The target is a PLC-beta PH domain-containing protein from Caenorhabditis: MASKKAIPSCLTDGELRFFKYEDGTNSMSRLDKLVRLQIDPKPYILYWRYKDKMVFKAKELSNEKNYLYLERIYDVRVGKPTDFELGPNEKSYERNFLTVVSGSSITNLKFTHFVYLGKEEKSLHAFSDALFNLVQRTKREEHGLLYHFKKKRVSLF

The starting design is a 92-residue minibinder: SDAALAAAYRPILAEDLGGPVNVRISADGDRRLVVARHIATGELAVLVLEKDPRTGRPRILMAKKLTRQAEVDAARARIRRKYPGLSLSALD

The two are predicted to dock like this:
């Protein structure tokens, strides 16, 4: 208990507001893209919940993922995305981009993008740094569902 | 340093390629081309990294497994086009 590091509240409380950015999205007024981004209590995943309940239900029916395993995150970045070029009308959002790089292996990665909607850039950077530190902690401690399953099965045999 | 990068990425790249690898790195400023070559098969994995000036952490700009010569040639051309100052000697 005393030796455990606290997880920063910005990762758990879901108070920072984001826009889930999809390639080709030009309007930040789309209410169907508003999300809250947070980790689960264990923690195992970074997940997002759409503010609009009908959008959330539609995404569930289509089996679209709304989460990433922390153990599969390789990078968390703030600023200009590196996997595509922003359009001229999107450059004003550039400083507010959050990109989570994740995948099954380092040569099979995907880039998941969000745009922070608040005014305080320090809050975005604090979120990004906290998330990256948690990811590093997760990997150092082998605290993840895949690590857990592998170790448990090896130990039994 | 480049030795630290090689040490950090060697086990990850070895797992991805399925065995022991040799790692080579070439550079241009804050950018690094990291190439792992599987000792037994010669298959390659490449990373293009860039140092984040705010945090000092590597940012992953490109990552790809290359199992055929045509893929190596295409990666060389793509890297030359997208990162024109980046030395390609790690791919040699």
């Amino acid at each position: 208990m005393a030796s455990k590091k606290a997880i920063p509240s910005c990762l758990t409380d879901g108070e920072l507001r984001f826009f889930k950015y999809e390639d080709g999205t030009n309007s930040m007024s789309r209410l169907d893209k508003l999300v809250r981004l947070q980790i689960d209590p264990k923690p195992y995943i970074l997940y997002w919940r759409y503010k609009d309940k009908m959008v959330f239900k539609a995404k569930e029916l289509s089996n679209e993922k709304n989460y990433l395993y922390l153990e599969r995150i390789y990078d968390v970045r703030v600023g200009k995305p590196t996997d595509f070029e922003l359009g001229p009308n999107e450059k004003s959002y550039e400083r507010n981009f959050l990109t989570v790089v994740s995948g099954s292996s380092i040569t099979n990665l995907k880039f998941t993008h969000f745009v922070y909607l608040g005014k305080e850039e320090k809050s975005l950077h604090a979120f990004s740094d906290a998330l990256f530190n948690l990811v590093q902690r997760t990997k150092r401690e082998e605290h993840g569902l895949l690590y857990h399953f592998k170790k448990k099965r090896v130990s039994l045999f | 340093s480049d030795a630290a990068l090689a040490a950090a990425y060697r086990p990850i790249l070895a797992e991805d390629l399925g065995g022991p690898v040799n790692v080579r790195i070439s550079a241009d400023g804050d950018r690094r081309l990291v190439v792992a070559r599987h000792i037994a098969t010669g298959e390659l994995a490449v990373l293009v990294l860039e140092k984040d000036p705010r945090t000092g952490r590597p940012r992953i700009l490109m990552a790809k497994k290359l199992t055929r010569q045509a893929e190596v040639d295409a990666a060389r051309a793509r890297i030359r086009r997208k990162y024109p100052g980046l030395s390609l000697s790690a791919l040699d």

The site on the target spans strand residues including Tyr74 to Arg77, Ser105, Asn108 and Leu109, loop residues Thr82, Asp83, Ile106 and Thr107, and helix residues His125, Asp129 and Phe132. All structures and effects here come from comparing computed models, and none is measured. Every replacement is in the binder, and each variant is built from and compared with the best design so far.

Q: What happens to predicted binding with glutamine in place of Lys64 and leucine in place of Lys65?

A: It gets weaker, and both replacements are dropped. On the binder's fourth strand, Lys65 rests against target Thr107 and Lys64 grazes it. The variant cannot be placed reliably on the target. Losing these long, charged side chains may disturb the fit around Thr107, but their effects cannot be separated.

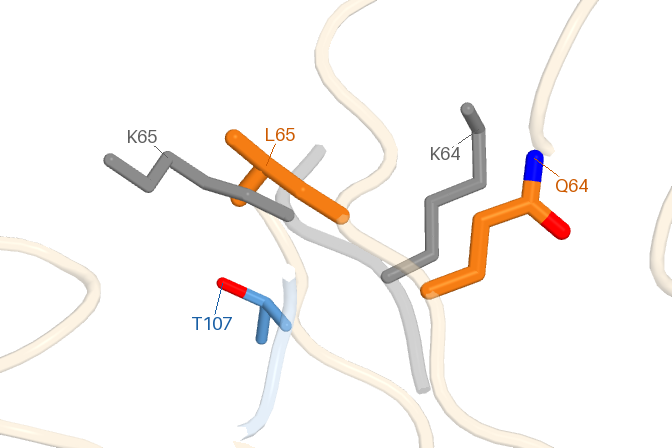
Glutamine and leucine in place of Lys64 and Lys65 near target Thr107, with old side chains gray, new ones orange and target residues blue. Here and below, any dashes link polar atoms that lie close in one sampled model; the text counts only contacts that most of the models share.

Q: If the binder carries asparagine in place of Asp16, lysine in place of Arg59 and glycine in place of Ala63, is binding predicted to get stronger?

A: Yes, it gets stronger, and all three are carried forward. Asn16, in the first helix, keeps the hydrogen bonds to target Ser105 and Thr107 without aspartate's charge. On the fourth strand, Lys59 still lies against target Arg77, while Gly63 brushes target Ile106, Thr107, Leu109 and now Asn108. Binder Ile60 loses contact with target Leu109. Glycine may allow a closer approach, but no single replacement can take the credit.

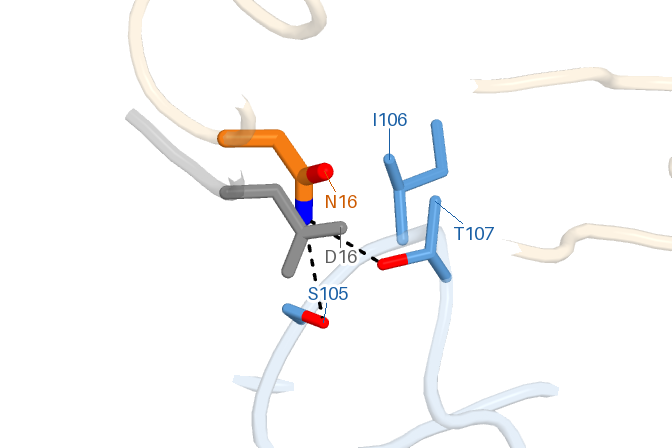
Asparagine in place of Asp16, with target Ser105, Ile106 and Thr107.

Q: Does predicted binding rise with glutamine in place of Asn16?

A: No, it falls, so Asn16 stays. The longer amide still hydrogen-bonds to target Ser105 and Thr107. Elsewhere, binder Ile60 gains contact with target Ile106 and Leu109, and binder Lys82 bonds to the backbone of target Asp83, but binder Arg54 and Arg57 stop nestling against target His125 and Phe132. The extra length may nudge the binder away from the target helix.

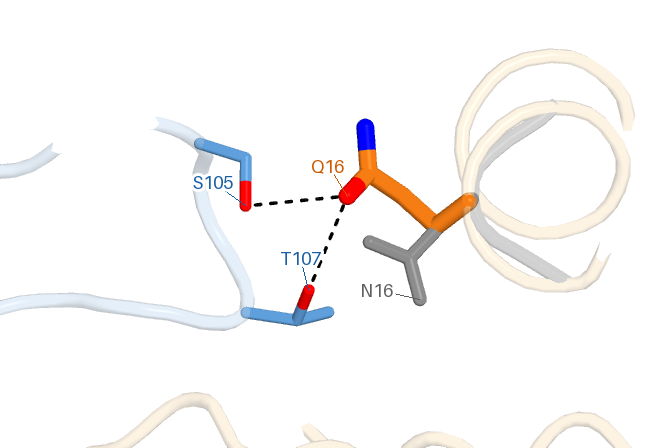
Glutamine in place of Asn16 beside target Ser105 and Thr107, with the old binder laid onto the new pose.

Q: What do arginine in place of Ala45 and asparagine in place of Arg54 do to the predicted strength of the complex?

A: They weaken it greatly and are dropped. Ala45, on the third strand, just reaches target Thr107, and Arg54, in a loop, leans on target His125. No dependable binding arrangement emerges for the variant. Arginine could crowd Thr107, or asparagine could be too short to reach His125.

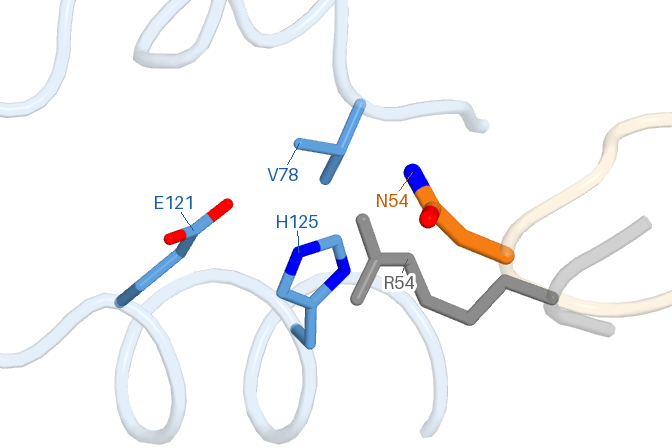
Asparagine in place of Arg54 near target Val78, Glu121 and His125, with the variant laid onto the earlier design's pose.

Q: Is the variant with methionine in place of Leu47 predicted to be a better binder than the best design so far?

A: No, it is a far poorer one, so Leu47 stays. This third-strand leucine sits against target Ile106, and with methionine the binder's placement becomes uncertain. Since both residues are hydrophobic, shape probably matters: a compact, branched side chain seems to suit this spot better than a long, flexible one.

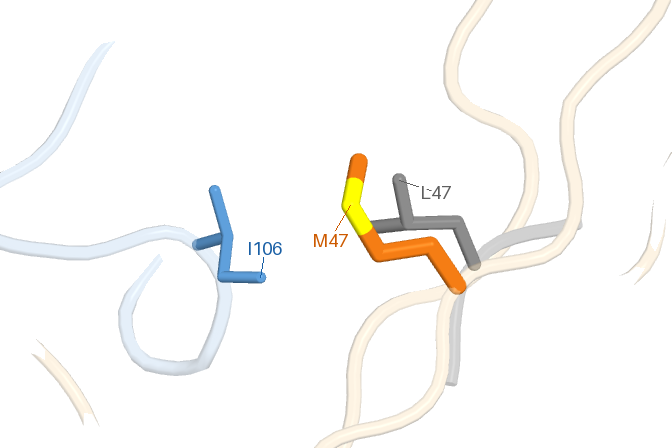
Methionine in place of Leu47, with target Ile106.

Q: Is predicted complex formation favoured or disfavoured by lysine in place of Arg81?

A: Favoured, and Lys81 is carried forward. The position lies in the binder's second helix, where neither residue touches the target consistently. The charge is unchanged, and the contacts do not explain the gain.

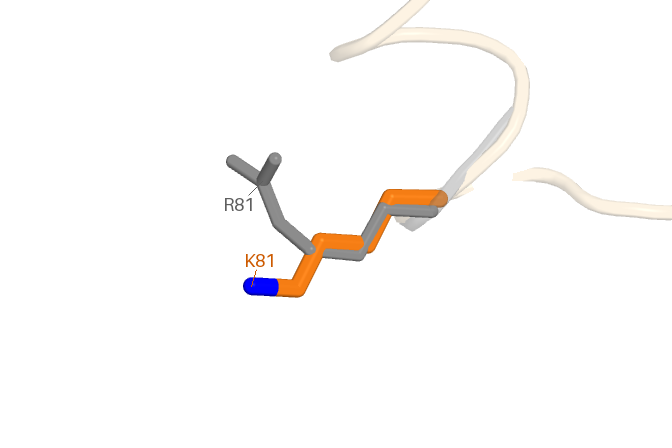
Lysine in place of Arg81, with no target residue close enough to draw.

Q: What happens to predicted binding if we go with alanine in place of Gly63 and phenylalanine in place of Lys82?

A: It gets much weaker, and neither is kept. Gly63 skims the target from Ile106 to Leu109, and binder Lys82, in the second helix, lightly touches target Thr82. The variant finds no reliable position. The starting design accommodates Ala63, which casts some suspicion on the bulky phenylalanine, though neither is tested alone.

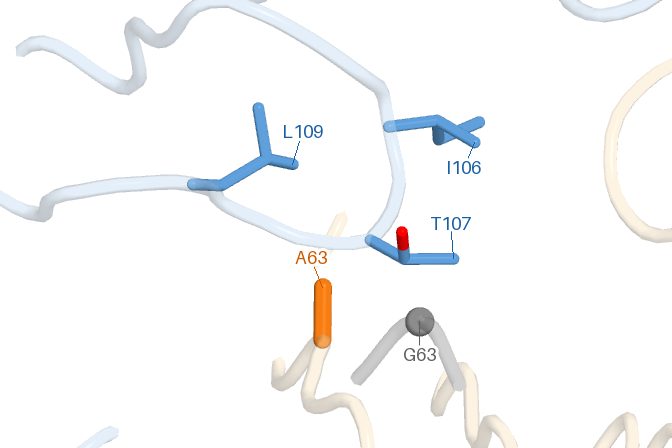
Alanine in place of Gly63, with target Ile106, Thr107 and Leu109.

Q: With valine in place of Gly63 and glutamate in place of Lys65, is binding expected to get stronger?

A: No, it weakens sharply, and both are dropped. How this variant would sit on the target is unclear. Valine adds branched bulk where glycine passes close to target Ile106 to Leu109, and glutamate reverses the charge of the side chain lying against target Thr107. Either could spoil the fit.

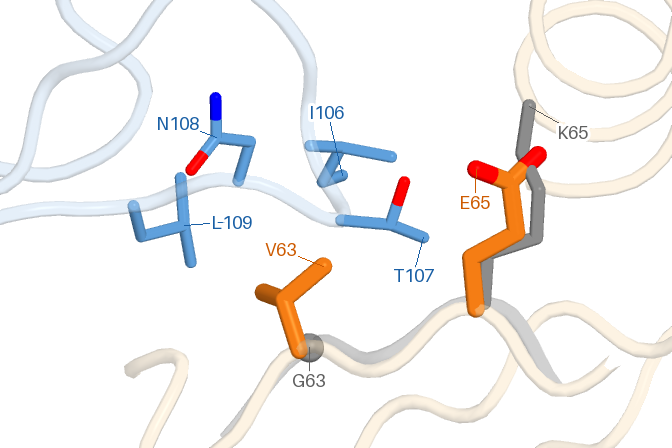
Valine and glutamate in place of Gly63 and Lys65 near target Ile106 to Leu109, with the variant laid onto the earlier design's pose.

Q: Does computed binding rise with glutamate in place of Asn16 and leucine in place of Met62?

A: No, it falls, and neither is kept. Glu16 retains the hydrogen bonds to target Ser105 and Thr107 and also meets Ile106, while position 62, on the fourth strand, has no lasting target contact either way. The binder shifts: its Ile60 gains target Leu109, but its Arg54 leaves target His125 and its Arg57 loses a hydrogen bond to the backbone of target Val76. The resemblance to the glutamine variant suggests that extra length at position 16 is costly, although Leu62 may contribute.

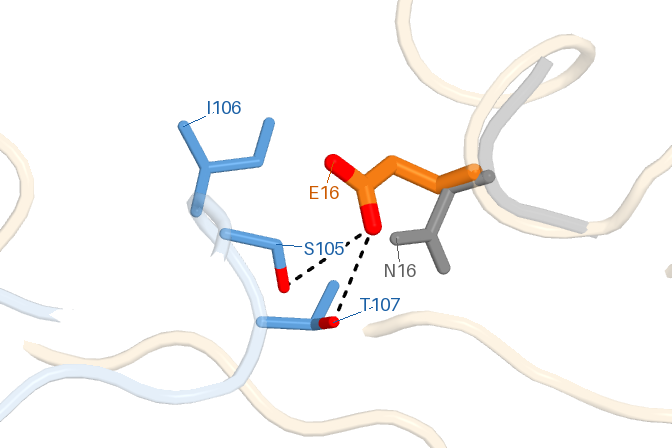
Glutamate in place of Asn16 beside target Ser105, Ile106 and Thr107, with the old binder laid onto the new pose.

Q: What do proline in place of Ile39 and alanine in place of Pro53 do to the modelled strength of the complex?

A: They strengthen it greatly, and both are carried forward. These loop positions make no steady target contact before or after, and binder Arg57 even loses its hydrogen bond to the backbone of target Val76. Contacts do not account for the gain. Proline restricts the backbone, so altered loop shape or flexibility is one possibility.

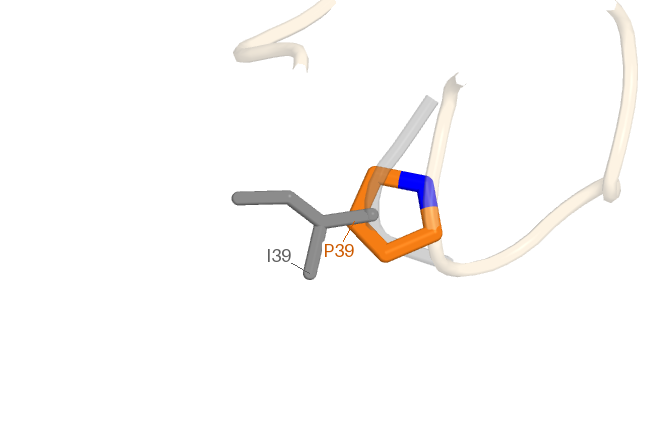
Proline in place of Ile39, with no target residue close enough to draw.

Q: Is the variant with leucine in place of Lys59 and serine in place of Gly63 expected to be the better binder?

A: No, it is poorer and is set aside. Leu59 still lies against target Arg77, and Ser63 adds a hydrogen bond to the backbone of target Ile106. Binder Asn16, Arg57 and Ile60 gain contact with target Ile106, Val76 and Leu109, respectively. However, binder Tyr9 leaves target Ile106, Ile60 leaves target Tyr74, and Arg57 loses its salt bridge to target Asp129. These losses may outweigh the gains.

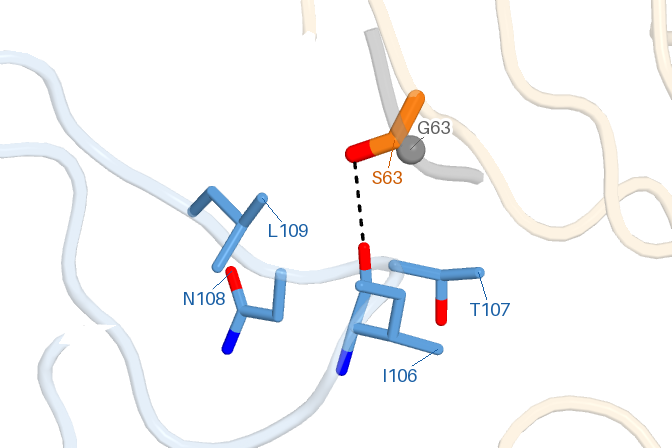
Serine in place of Gly63, with target Ile106 to Leu109.

Q: Is modelled complex formation favoured or disfavoured by valine in place of Ile25 and serine in place of Gly63?

A: Strongly disfavoured, so neither is kept. Position 25, on the first strand, has no regular target contact with either residue. Ser63 again bonds to the backbone of target Ile106, binder Asn16 again reaches that residue, and binder Ile60 again trades target Tyr74 for Leu109. The repetition suggests that serine resettles the strand unhelpfully, though its partner replacements may share the blame.

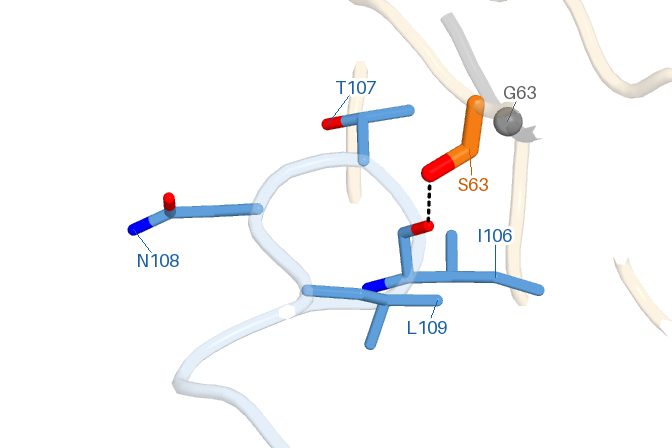
Serine in place of Gly63 in this variant, with target Ile106 to Leu109.

Q: What happens to predicted binding with phenylalanine in place of Leu61?

A: It gets weaker, so Leu61 stays. Both side chains reach from the fourth strand to target Thr82, and binder Arg57 regains its hydrogen bond to the backbone of target Val76. The contacts leave the decline unexplained, though a rigid ring may fit beside threonine less comfortably.

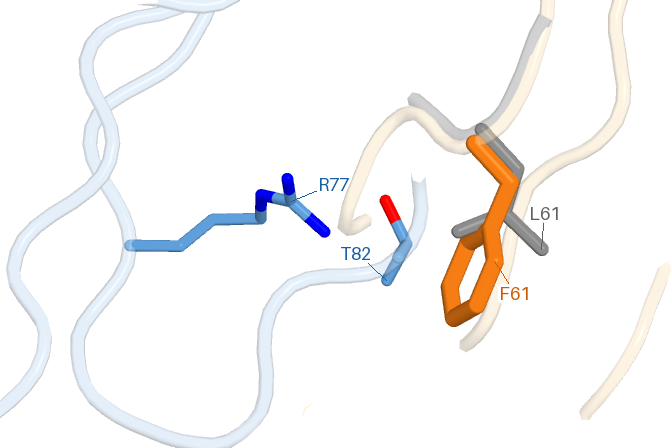
Phenylalanine in place of Leu61, with target Arg77 and Thr82.

Q: If the binder carries leucine in place of Arg57 and methionine in place of Ile60, is binding predicted to get stronger?

A: No, it becomes far weaker, and both are dropped. Arg57 forms a salt bridge with target Asp129 and lies against Phe132. Ile60 presses on target Tyr74 and Asp75 and makes backbone hydrogen bonds to Asp75 and Arg77. The variant has no trustworthy placement. Leucine cannot form the salt bridge, and methionine lacks the branching near the backbone that suits a strand, so either could be responsible.

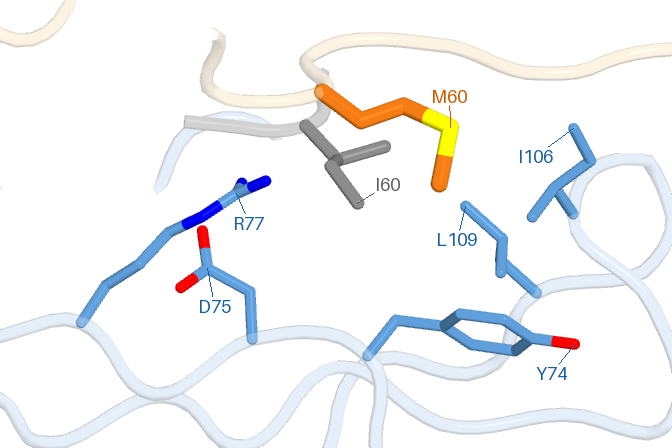
Methionine in place of Ile60, with target Tyr74, Asp75, Arg77, Ile106 and Leu109.

Q: Does predicted binding rise with isoleucine in place of Ala45 and methionine in place of Ile60?

A: No, it falls steeply, and neither is kept. The light touch of Ala45 on target Thr107 and the hold of Ile60 on target Tyr74, Asp75 and Arg77 give way to an uncertain complex. Both variants with Met60 fare badly, but so do both that enlarge Ala45, so the cause remains open.

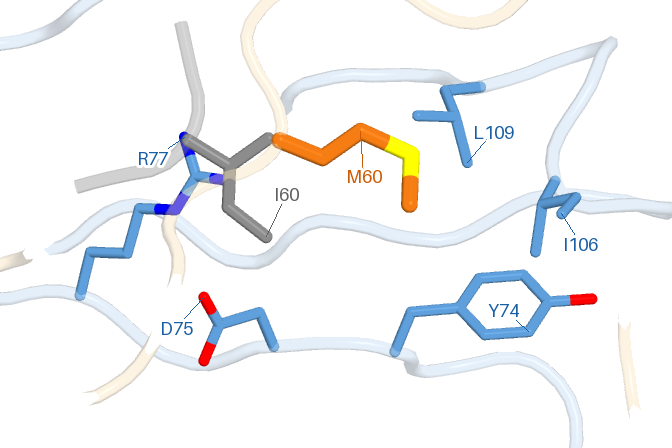
Methionine in place of Ile60 in this variant, with target Tyr74, Asp75, Arg77, Ile106 and Leu109.

The best design overall carries Asn16, Pro39, Ala53, Lys59, Gly63 and Lys81. Its modelled interface is confident, and it is predicted to bind far better than the starting design: SDAALAAAYRPILAENLGGPVNVRISADGDRRLVVARHPATGELAVLVLEKDARTGRPKILMGKKLTRQAEVDAARARIRKKYPGLSLSALD

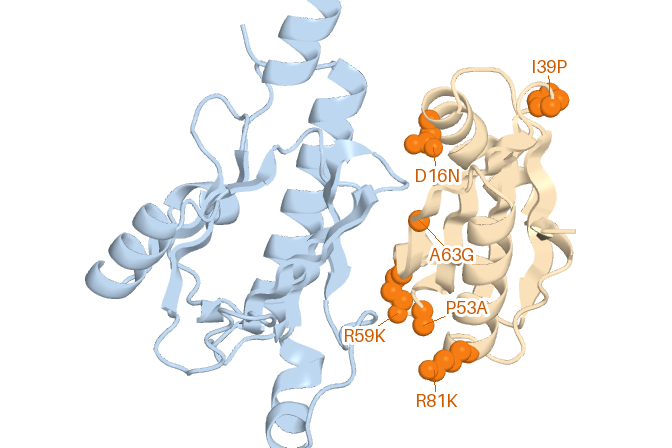
The final complex, with the target pale blue, the binder pale orange and side chains that differ from the start as orange spheres.

The predictions favour a binder that surrounds target Ile106 with hydrophobic side chains, here Tyr9, Ile12 and a branched Leu47, and offers target Ser105 and Thr107 a short hydrogen-bonding residue, Asn16. Along the binder's fourth strand, they favour Ile60 against target Tyr74 with backbone bonds to Asp75 and Arg77, Lys59 against target Arg77, Leu61 against target Thr82 and Lys65 against target Thr107. The target helix is met by long, positive side chains: binder Arg54 at His125, and Arg57 at Asp129 and Phe132. Away from the interface, Lys81 and the pairing of Pro39 with Ala53 help for reasons the contacts do not reveal.

The clearest things to avoid, each tested alone, are glutamine at binder position 16, methionine at 47 and phenylalanine at 61. Combined replacements argue more tentatively for keeping positions 45 and 63 small and leaving Arg54, Arg57, Ile60 and Lys65 in place. An added hydrogen bond is no assurance of better predicted binding, particularly when contacts elsewhere slip.